# Reshaping an antibody against a fungal Tudor domain protein

The target was the hypervirulence associated protein TUDOR domain-containing protein from Dikarya, or possibly one domain of it. Its binding site combined a face of β-strands with an acidic loop.

Target sequence: MTRNEVKDKNGEPIHEGDKVGTKFRGGRREGLVEKIVTSDSQDTSDLPIDVQNAPKVVFKDQHGHTVSHNPGTLTHASE

Starting antibody Fv: VH: EVTLKESGPALVKPTQTLTLTCTFSGFSLSTRHLGVGWIRQPPGKALEWLANIYSKGIQTYNPSLKNRLTISKDTSKNQVVLTMTNMDPVDTATYYCARKEKNWYDVWGQGTMVTVSS VL: DIQMTQSPSSLSASVGDRVTITCLASEDIEGGLAWYQQKPGKAPKLLIYAATTLQSGVPSRFSGSGSGTDYTLTISSLQPEDFATYYCQQFISSVTTFGGGTKVEIK

Predicted complex (target, then binder):
């Protein structure tokens, strides 16, 4: 459970376990939110990236790679 | 002063396993948000990332090479070891280790040239 | 993987010229980019991290800019010691990728 509310590009709250993504030319990088980092003092040493400049949303993408994004660049997955 | 130095064989035959050691000083992998990465560069070509290892032992690998790579550390000796199996002439390159501070490589070793040839 | 496309692949310039090097990411990397300088026979050296922040000891003639997918390294007045190859690197993903490099040559 996150300590602070973060919102996606459309103003929708993001929670752990949500499916989120970012669109790019020729595709979409998407996956389930693993961690929401709301403070630079928050411990992220359990992640295979260093997370800086909170807030960040961390998800594992469809290829198994961990990515860290600003909440406002993400959208929830379309059904 | 932070330094890193690569050591290992200069010549490896095809199919053999390459083992490279990065020995560093001026920092410890017990420090949070530090890691060590391996990056290679074939002669005249671009940098290619191979693997990272972090202070808590998390390992990341280049997906195209992950079945051939193993990275490990010995924090008490200030060493990181990279093993790459089934070497091929296309793996001929200069191999660098570098300190990863947060998300970038702020100090690099001088590199060691590894030639893969029969 | 996040693809990093550098342009140009090489350029020739004179001392005193303003030089601009571009790095294009295949997706929004949100400023998660570093620039490196590599002189022949030497290891790369970090110049800029987080797209715009100069590493300690780097001359102020170097600057980084950009956002989203488009990033630029600028050398405001090229010096003789700046002839080198420059690489960008994204760090928004646990998979590190570098650009293909831009070689800056004299003349």
């Amino acid at each position: 459970m996150t300590r602070n509310e973060v919102k996606d590009k459309n103003g929708e709250p993001i929670h752990e376990g949500d499916k989120v993504g970012t669109k790019f030319r020729g595709g979409r990088r998407e996956g389930l939110v693993e961690k929401i980092v709301t403070s630079d003092s928050q411990d992220t040493s359990d992640l295979p990236i260093d997370v800086q400049n909170a807030p960040k949303v961390v998800f594992k993408d469809q290829h198994g790679h961990t990515v860290s994004h600003n909440p406002g660049t993400l959208t929830h997955a379309s059904e | 002063e932070v330094t890193l130095k690569e050591s290992g064989p200069a010549l490896v035959k095809p199919t053999q396993t390459l083992t490279l050691t990065c020995t560093f000083s001026g920092f410890s992998l017990s420090t949070r948000h530090l890691g060590v990465g391996w990056i290679r560069q074939p002669p005249g070509k671009a940098l290619e990332w191979l693997a990272n290892i972090y202070s808590k032992g998390i390992q990341t690998y280049n997906p195209s090479l992950k079945n051939r790579l193993t990275i490990s550390k010995d924090t008490s000796k200030n060493q990181v070891v990279l093993t790459m199996t089934n070497m091929d002439p296309v793996d001929t390159a200069t191999y660098y280790c570098a300190r990863k501070e947060k998300n970038w490589y702020d100090v690099w070793g001088q590199g060691t040239m590894v030639t893969v040839s029969s | 993987d996040i693809q990093m496309t550098q342009s140009p692949s090489s350029l020739s310039a004179s001392v005193g010229d303003r030089v601009t090097i571009t790095c294009l990411a295949s997706e929004d990397i949100e400023g998660g980019l570093a620039w490196y300088q590599q002189k022949p026979g030497k290891a790369p050296k970090l110049l800029i991290y987080a797209a715009t922040t100069l590493q300690s000891g780097v001359p102020s003639r170097f600057s980084g800019s950009g956002s989203g997918t488009d990033y630029t390294l600028t050398i405001s007045s090229l010096q003789p010691e700046d002839f080198a190859t420059y690489y960008c690197q994204q760090f928004i993903s646990s998979v590190t990728t570098f650009g293909g490099g831009t070689k800056v040559e004299i003349k």

Every structure and binding effect here came from a prediction model, so each is a plausible estimate rather than a measurement. Residues are numbered sequentially along each chain, not by an antibody scheme.

At the start, the heavy chain covered the target's loop from Asp43 to Gln52, while the light chain lay along the strand from His65 to His69 and reached Phe24 and Arg29. Each variant was made from, and compared with, the parent sequence, meaning the best design up to that point.

## Heavy-chain Tyr54→Leu/Thr60→Val

With heavy-chain Tyr54→Leu/Thr60→Val, computed binding went up sharply. Both CDR-H2 positions rested against the target's Pro48 before and after, although leucine gave up tyrosine's hydrogen bond to the proline backbone. Elsewhere, heavy-chain His33 gained a hydrogen bond to target Asp50, and light-chain Ile92 lost its packing against target Ser68.

Two aliphatic side chains may have suited the nonpolar proline ring better, but neither swap was tested alone. Both were carried forward in the new parent sequence.

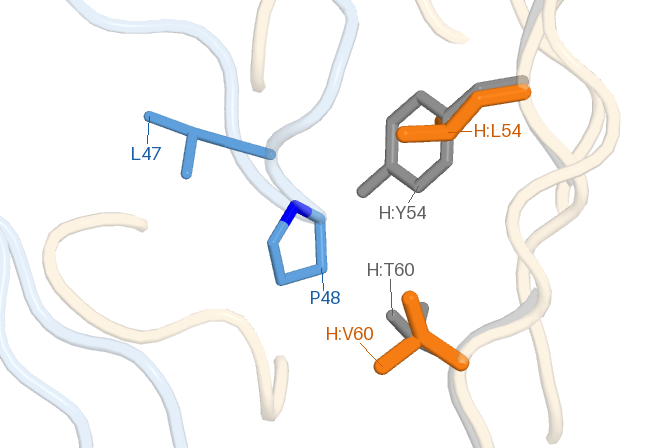
Heavy-chain Tyr54→Leu/Thr60→Val beside target Leu47 and Pro48, with old side chains in gray, new ones in orange and target residues in blue. Dashes in these pictures mark polar contacts in a single prediction; the discussion ignores those that don't recur across predictions.

## Light-chain Phe91→Tyr

Light-chain Phe91→Tyr was predicted to be harmless but no help. Phenylalanine had no stable contact with the target, and tyrosine only grazed its Ile49, so the added hydroxyl probably had little to do. The swap was not kept.

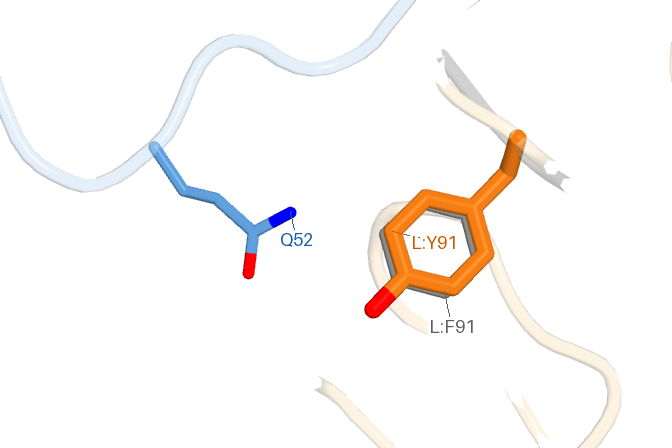
Light-chain Phe91→Tyr with target Gln52.

## Heavy-chain Lys102→Leu/light-chain Thr96→Phe

Heavy-chain Lys102→Leu/light-chain Thr96→Phe left predicted binding about level. Leucine lay against the target's Asp50 and Gln52 as lysine had, and light-chain position 96 made no lasting contact with either side chain. Target Asp50 traded its hydrogen bond with heavy-chain His33 for a salt bridge with heavy-chain Lys100, perhaps an even exchange. The parent sequence stood.

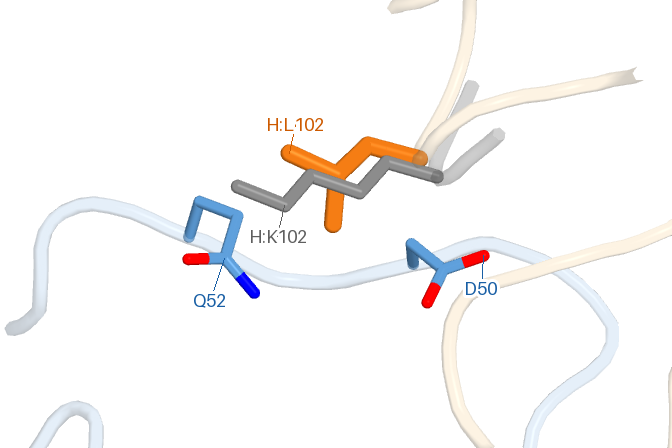
Heavy-chain Lys102→Leu beside target Asp50 and Gln52.

## Light-chain Glu27→Leu/Ser93→Arg

Light-chain Glu27→Leu/Ser93→Arg was far inferior by the score and was dropped. The glutamate had leaned on the target's Phe24 and formed a salt bridge with its Arg29, while the serine had only brushed the site. The variant could not be placed reliably, so its contacts were unknown. Removing an acid and adding a bulky cation near Arg29 could each have hurt.

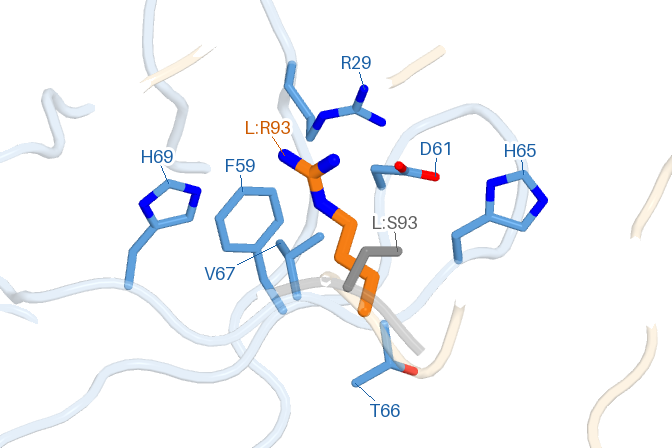
Light-chain Ser93→Arg, overlaid on the parent's pose, with target Arg29, Phe59, Asp61, His65, Thr66, Val67 and His69.

## Heavy-chain Lys56→Asn/light-chain Ile92→Met

Predicted binding was much weaker with heavy-chain Lys56→Asn/light-chain Ile92→Met. Lysine had both packed against and hydrogen-bonded to target Ser45, whereas asparagine only bonded to its backbone. Methionine still touched target His69 but lacked isoleucine's backbone hydrogen bond with target Ser68.

Heavy-chain Val60 also came away from target Pro48. A new salt bridge between light-chain Glu30 and the target's own Lys56 apparently could not offset loosening on both chains, and neither swap was kept.

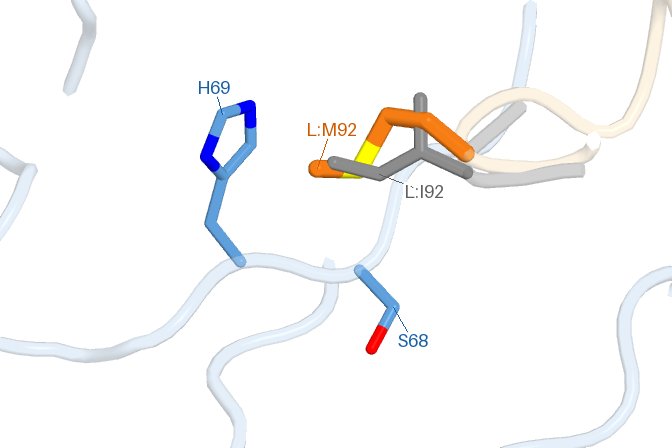
Light-chain Ile92→Met beside target Ser68 and His69.

## Light-chain Ile92→Tyr/Ser94→Met

Light-chain Ile92→Tyr/Ser94→Met sent computed binding steeply down. In the parent sequence, these CDR-L3 residues paired backbone to backbone with the target's Ser68 and Thr66, much like an extra β-strand, and the serine also nestled against target Pro48. No dependable arrangement emerged for the variant, which was discarded. Larger side chains may have crowded that close pairing.

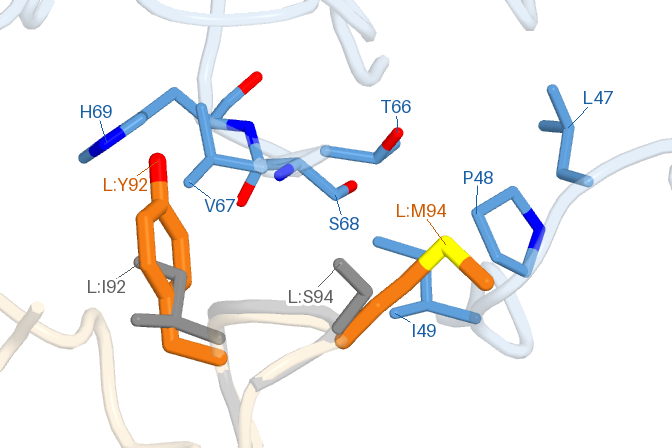
Light-chain Ile92→Tyr/Ser94→Met, overlaid on the parent's pose, with target Leu47, Pro48, Ile49 and Thr66 through His69.

## Light-chain Glu27→Tyr/Glu30→Ile

The pair light-chain Glu27→Tyr/Glu30→Ile was predicted to be very harmful. The first glutamate had supplied the salt bridge to target Arg29, and the second had hydrogen-bonded to the target's His69, Asn70 and Thr73. The variant's position on the target was uncertain, but tyrosine lacks the charge and isoleucine the polar atoms for those jobs, which probably mattered. Both glutamates stayed.

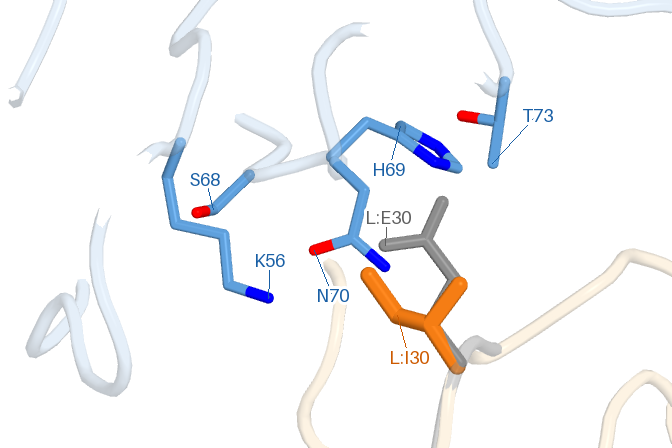
Light-chain Glu30→Ile, overlaid on the parent's pose, with target Lys56, Ser68, His69, Asn70 and Thr73.

## Light-chain Ile92→Val

On its own, light-chain Ile92→Val made predicted binding weaker. Valine preserved the backbone hydrogen bond with target Ser68 but no longer packed against target His69, and light-chain Glu30 lost a hydrogen bond to target Asn70. Isoleucine was retained. Its one extra carbon seemed to provide useful reach, suggesting that the side chain counted here as well as the backbone.

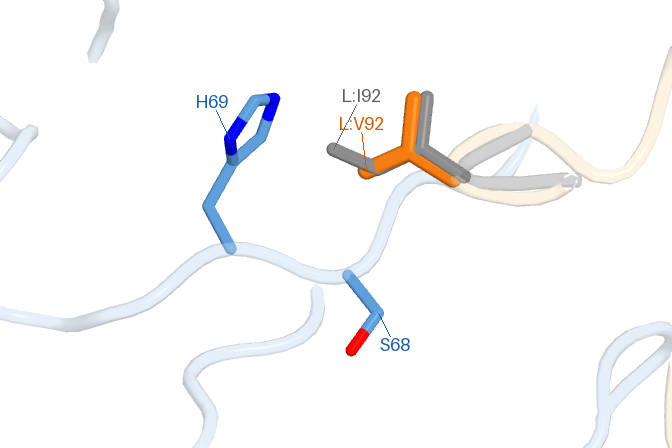
Light-chain Ile92→Val beside target Ser68 and His69.

## Heavy-chain Asn103→Phe

Computed binding fell a long way with heavy-chain Asn103→Phe. This CDR-H3 asparagine had sat against target Asp50 and hydrogen-bonded to its backbone. The variant gave no trustworthy complex and was set aside. A phenyl ring cannot make that bond and may also have been too large for the space.

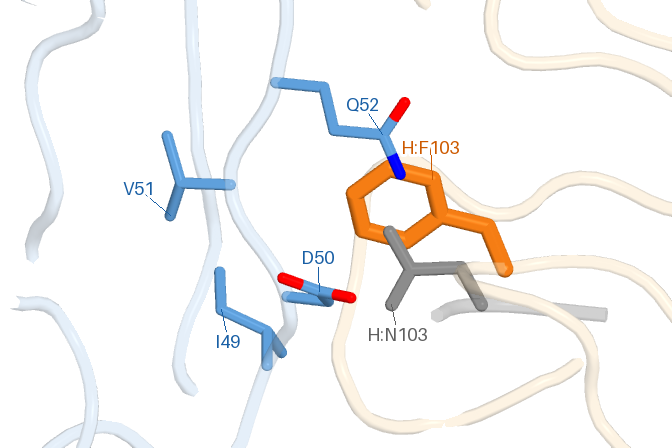
Heavy-chain Asn103→Phe with target Ile49, Asp50, Val51 and Gln52.

## Light-chain Glu27→Asp

Light-chain Glu27→Asp was roughly equal to the parent sequence by the score and was not adopted. Aspartate kept the contact with target Phe24 and the salt bridge to target Arg29, though it no longer packed against the arginine. Light-chain Ser26 gained a backbone hydrogen bond with target Arg25, while light-chain Glu30 lost a bond to target Asn70. At position 27, charge probably mattered more than length.

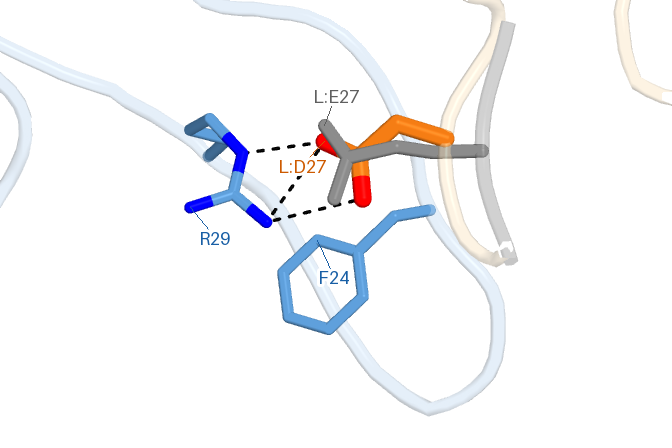
Light-chain Glu27→Asp beside target Phe24 and Arg29.

## Heavy-chain Asn103→Lys/light-chain Asp28→Leu

Heavy-chain Asn103→Lys/light-chain Asp28→Leu greatly weakened predicted binding and was dropped. The aspartate had only skimmed the target's His69 and Thr73, whereas the asparagine had held the backbone of target Asp50. The new contacts could not be assigned with confidence. Lysine might seem a natural partner for Asp50, but a backbone hydrogen bond may call for a short amide. That would fit the phenylalanine result, although the light-chain swap could have shared the blame.

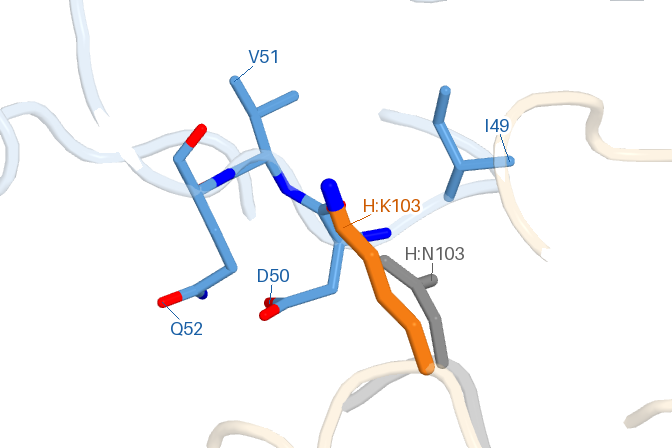
Heavy-chain Asn103→Lys, overlaid on the parent's pose, with target Ile49, Asp50, Val51 and Gln52.

## Heavy-chain Lys102→Leu/light-chain Gln55→Glu

For heavy-chain Lys102→Leu/light-chain Gln55→Glu, computed binding went far down, leaving the parent sequence in place. Leucine again kept lysine's contacts with target Asp50 and Gln52, and neither residue at light-chain position 55 steadily touched the target, so the contacts did not explain the drop. Leucine had been tolerated with a different partner swap, which hinted at the glutamate or the combined shift toward negative charge.

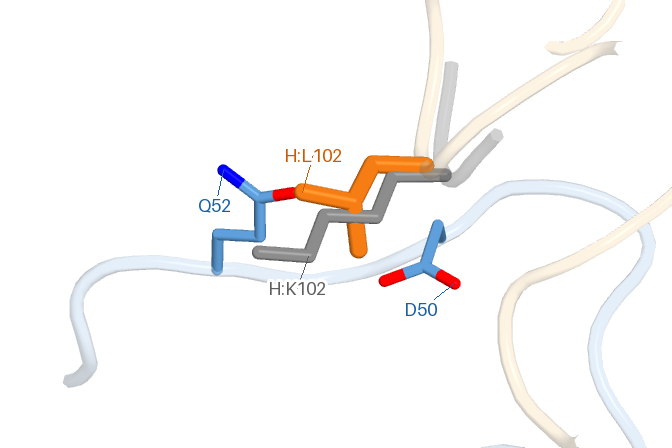
Heavy-chain Lys102→Leu with target Asp50 and Gln52.

## Light-chain Glu30→Tyr

Light-chain Glu30→Tyr was predicted to be strongly harmful and was not kept. It removed the carboxylate that had linked the target's His69, Asn70 and Thr73, and the complex could no longer be modelled convincingly. A bulky ring with one hydroxyl was presumably a poor substitute for a compact group that accepts several hydrogen bonds at once.

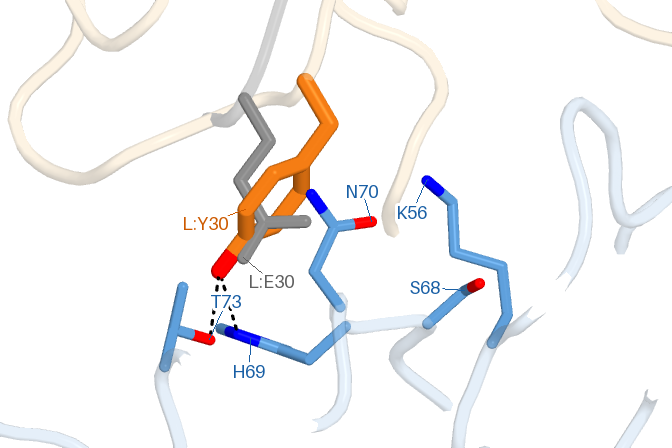
Light-chain Glu30→Tyr with target Lys56, Ser68, His69, Asn70 and Thr73.

## Heavy-chain His33→Tyr/light-chain Ile92→Pro

Heavy-chain His33→Tyr/light-chain Ile92→Pro was inferior by the score. Tyrosine still touched target Asp50 but lost histidine's hydrogen bond to it, instead bonding to the target's Asp43 and Thr44 backbone and resting on its Ser45. Proline, like valine, kept the backbone bond to target Ser68 while losing the His69 contact, and light-chain Glu30 again lost a bond to target Asn70.

Elsewhere, heavy-chain Trp104 replaced heavy-chain Lys102 against target Gln52, heavy-chain Arg32 met target Ser45, and light-chain Ser26 bonded to target Arg25. The gains apparently did not cover the losses, and neither swap went forward.

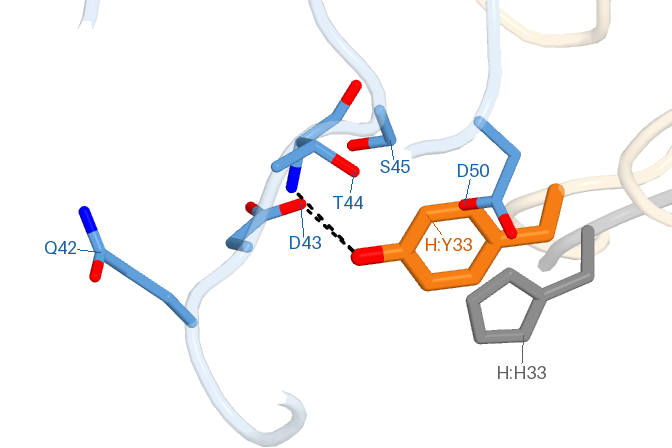
Heavy-chain His33→Tyr with target Gln42, Asp43, Thr44, Ser45 and Asp50.

## Light-chain Gly32→Asn

Predicted binding was stronger with light-chain Gly32→Asn, and the swap was kept. Neither residue made a stable contact with the target, so the contacts offered no explanation. One possibility is that replacing a flexible glycine steadied CDR-L1, the loop carrying light-chain Glu27 and Glu30.

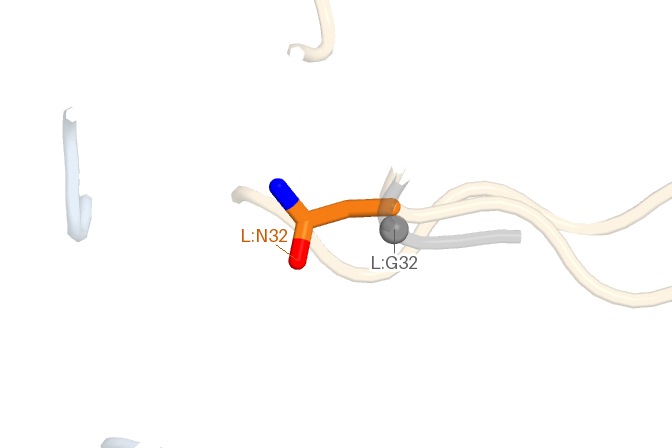
Light-chain Gly32→Asn, with no target residue close enough to be drawn.

## The resulting design

The best design overall carried heavy-chain Tyr54→Leu/Thr60→Val and light-chain Gly32→Asn. Its predicted binding was much stronger than that of the start, and its interface was modelled with moderate confidence.

Final sequence: VH: EVTLKESGPALVKPTQTLTLTCTFSGFSLSTRHLGVGWIRQPPGKALEWLANILSKGIQVYNPSLKNRLTISKDTSKNQVVLTMTNMDPVDTATYYCARKEKNWYDVWGQGTMVTVSS VL: DIQMTQSPSSLSASVGDRVTITCLASEDIEGNLAWYQQKPGKAPKLLIYAATTLQSGVPSRFSGSGSGTDYTLTISSLQPEDFATYYCQQFISSVTTFGGGTKVEIK

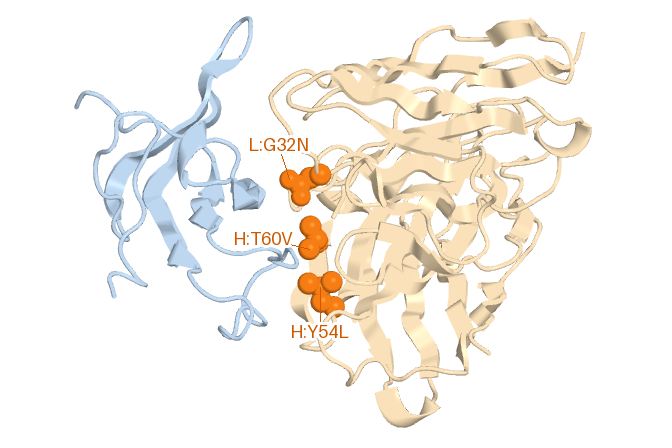
The whole final complex, with the target in pale blue, the binder in pale orange and side chains that differ from the start as orange spheres.

## What this target wants from a binder

On the target's loop, the predictions favored aliphatic side chains around Pro48, supplied by heavy-chain Leu54, Ile58 and Val60. Polar partners flanked that patch, with heavy-chain Lys56 at target Ser45 and heavy-chain His33 and Asn103 at target Asp50. The small amide at position 103 looked especially hard to replace.

Along the target's strand, they favored backbone pairing through light-chain Ile92 and Ser94, with isoleucine also reaching target His69. They also favored two light-chain acids: glutamate or aspartate at position 27 for target Arg29, and glutamate at position 30 for target His69, Asn70 and Thr73. Just outside the interface, asparagine was preferred to glycine at light-chain position 32.

The changes to avoid, by these predictions, were removing those acids, shortening light-chain Ile92, and putting bulky side chains where compact polar ones made hydrogen bonds.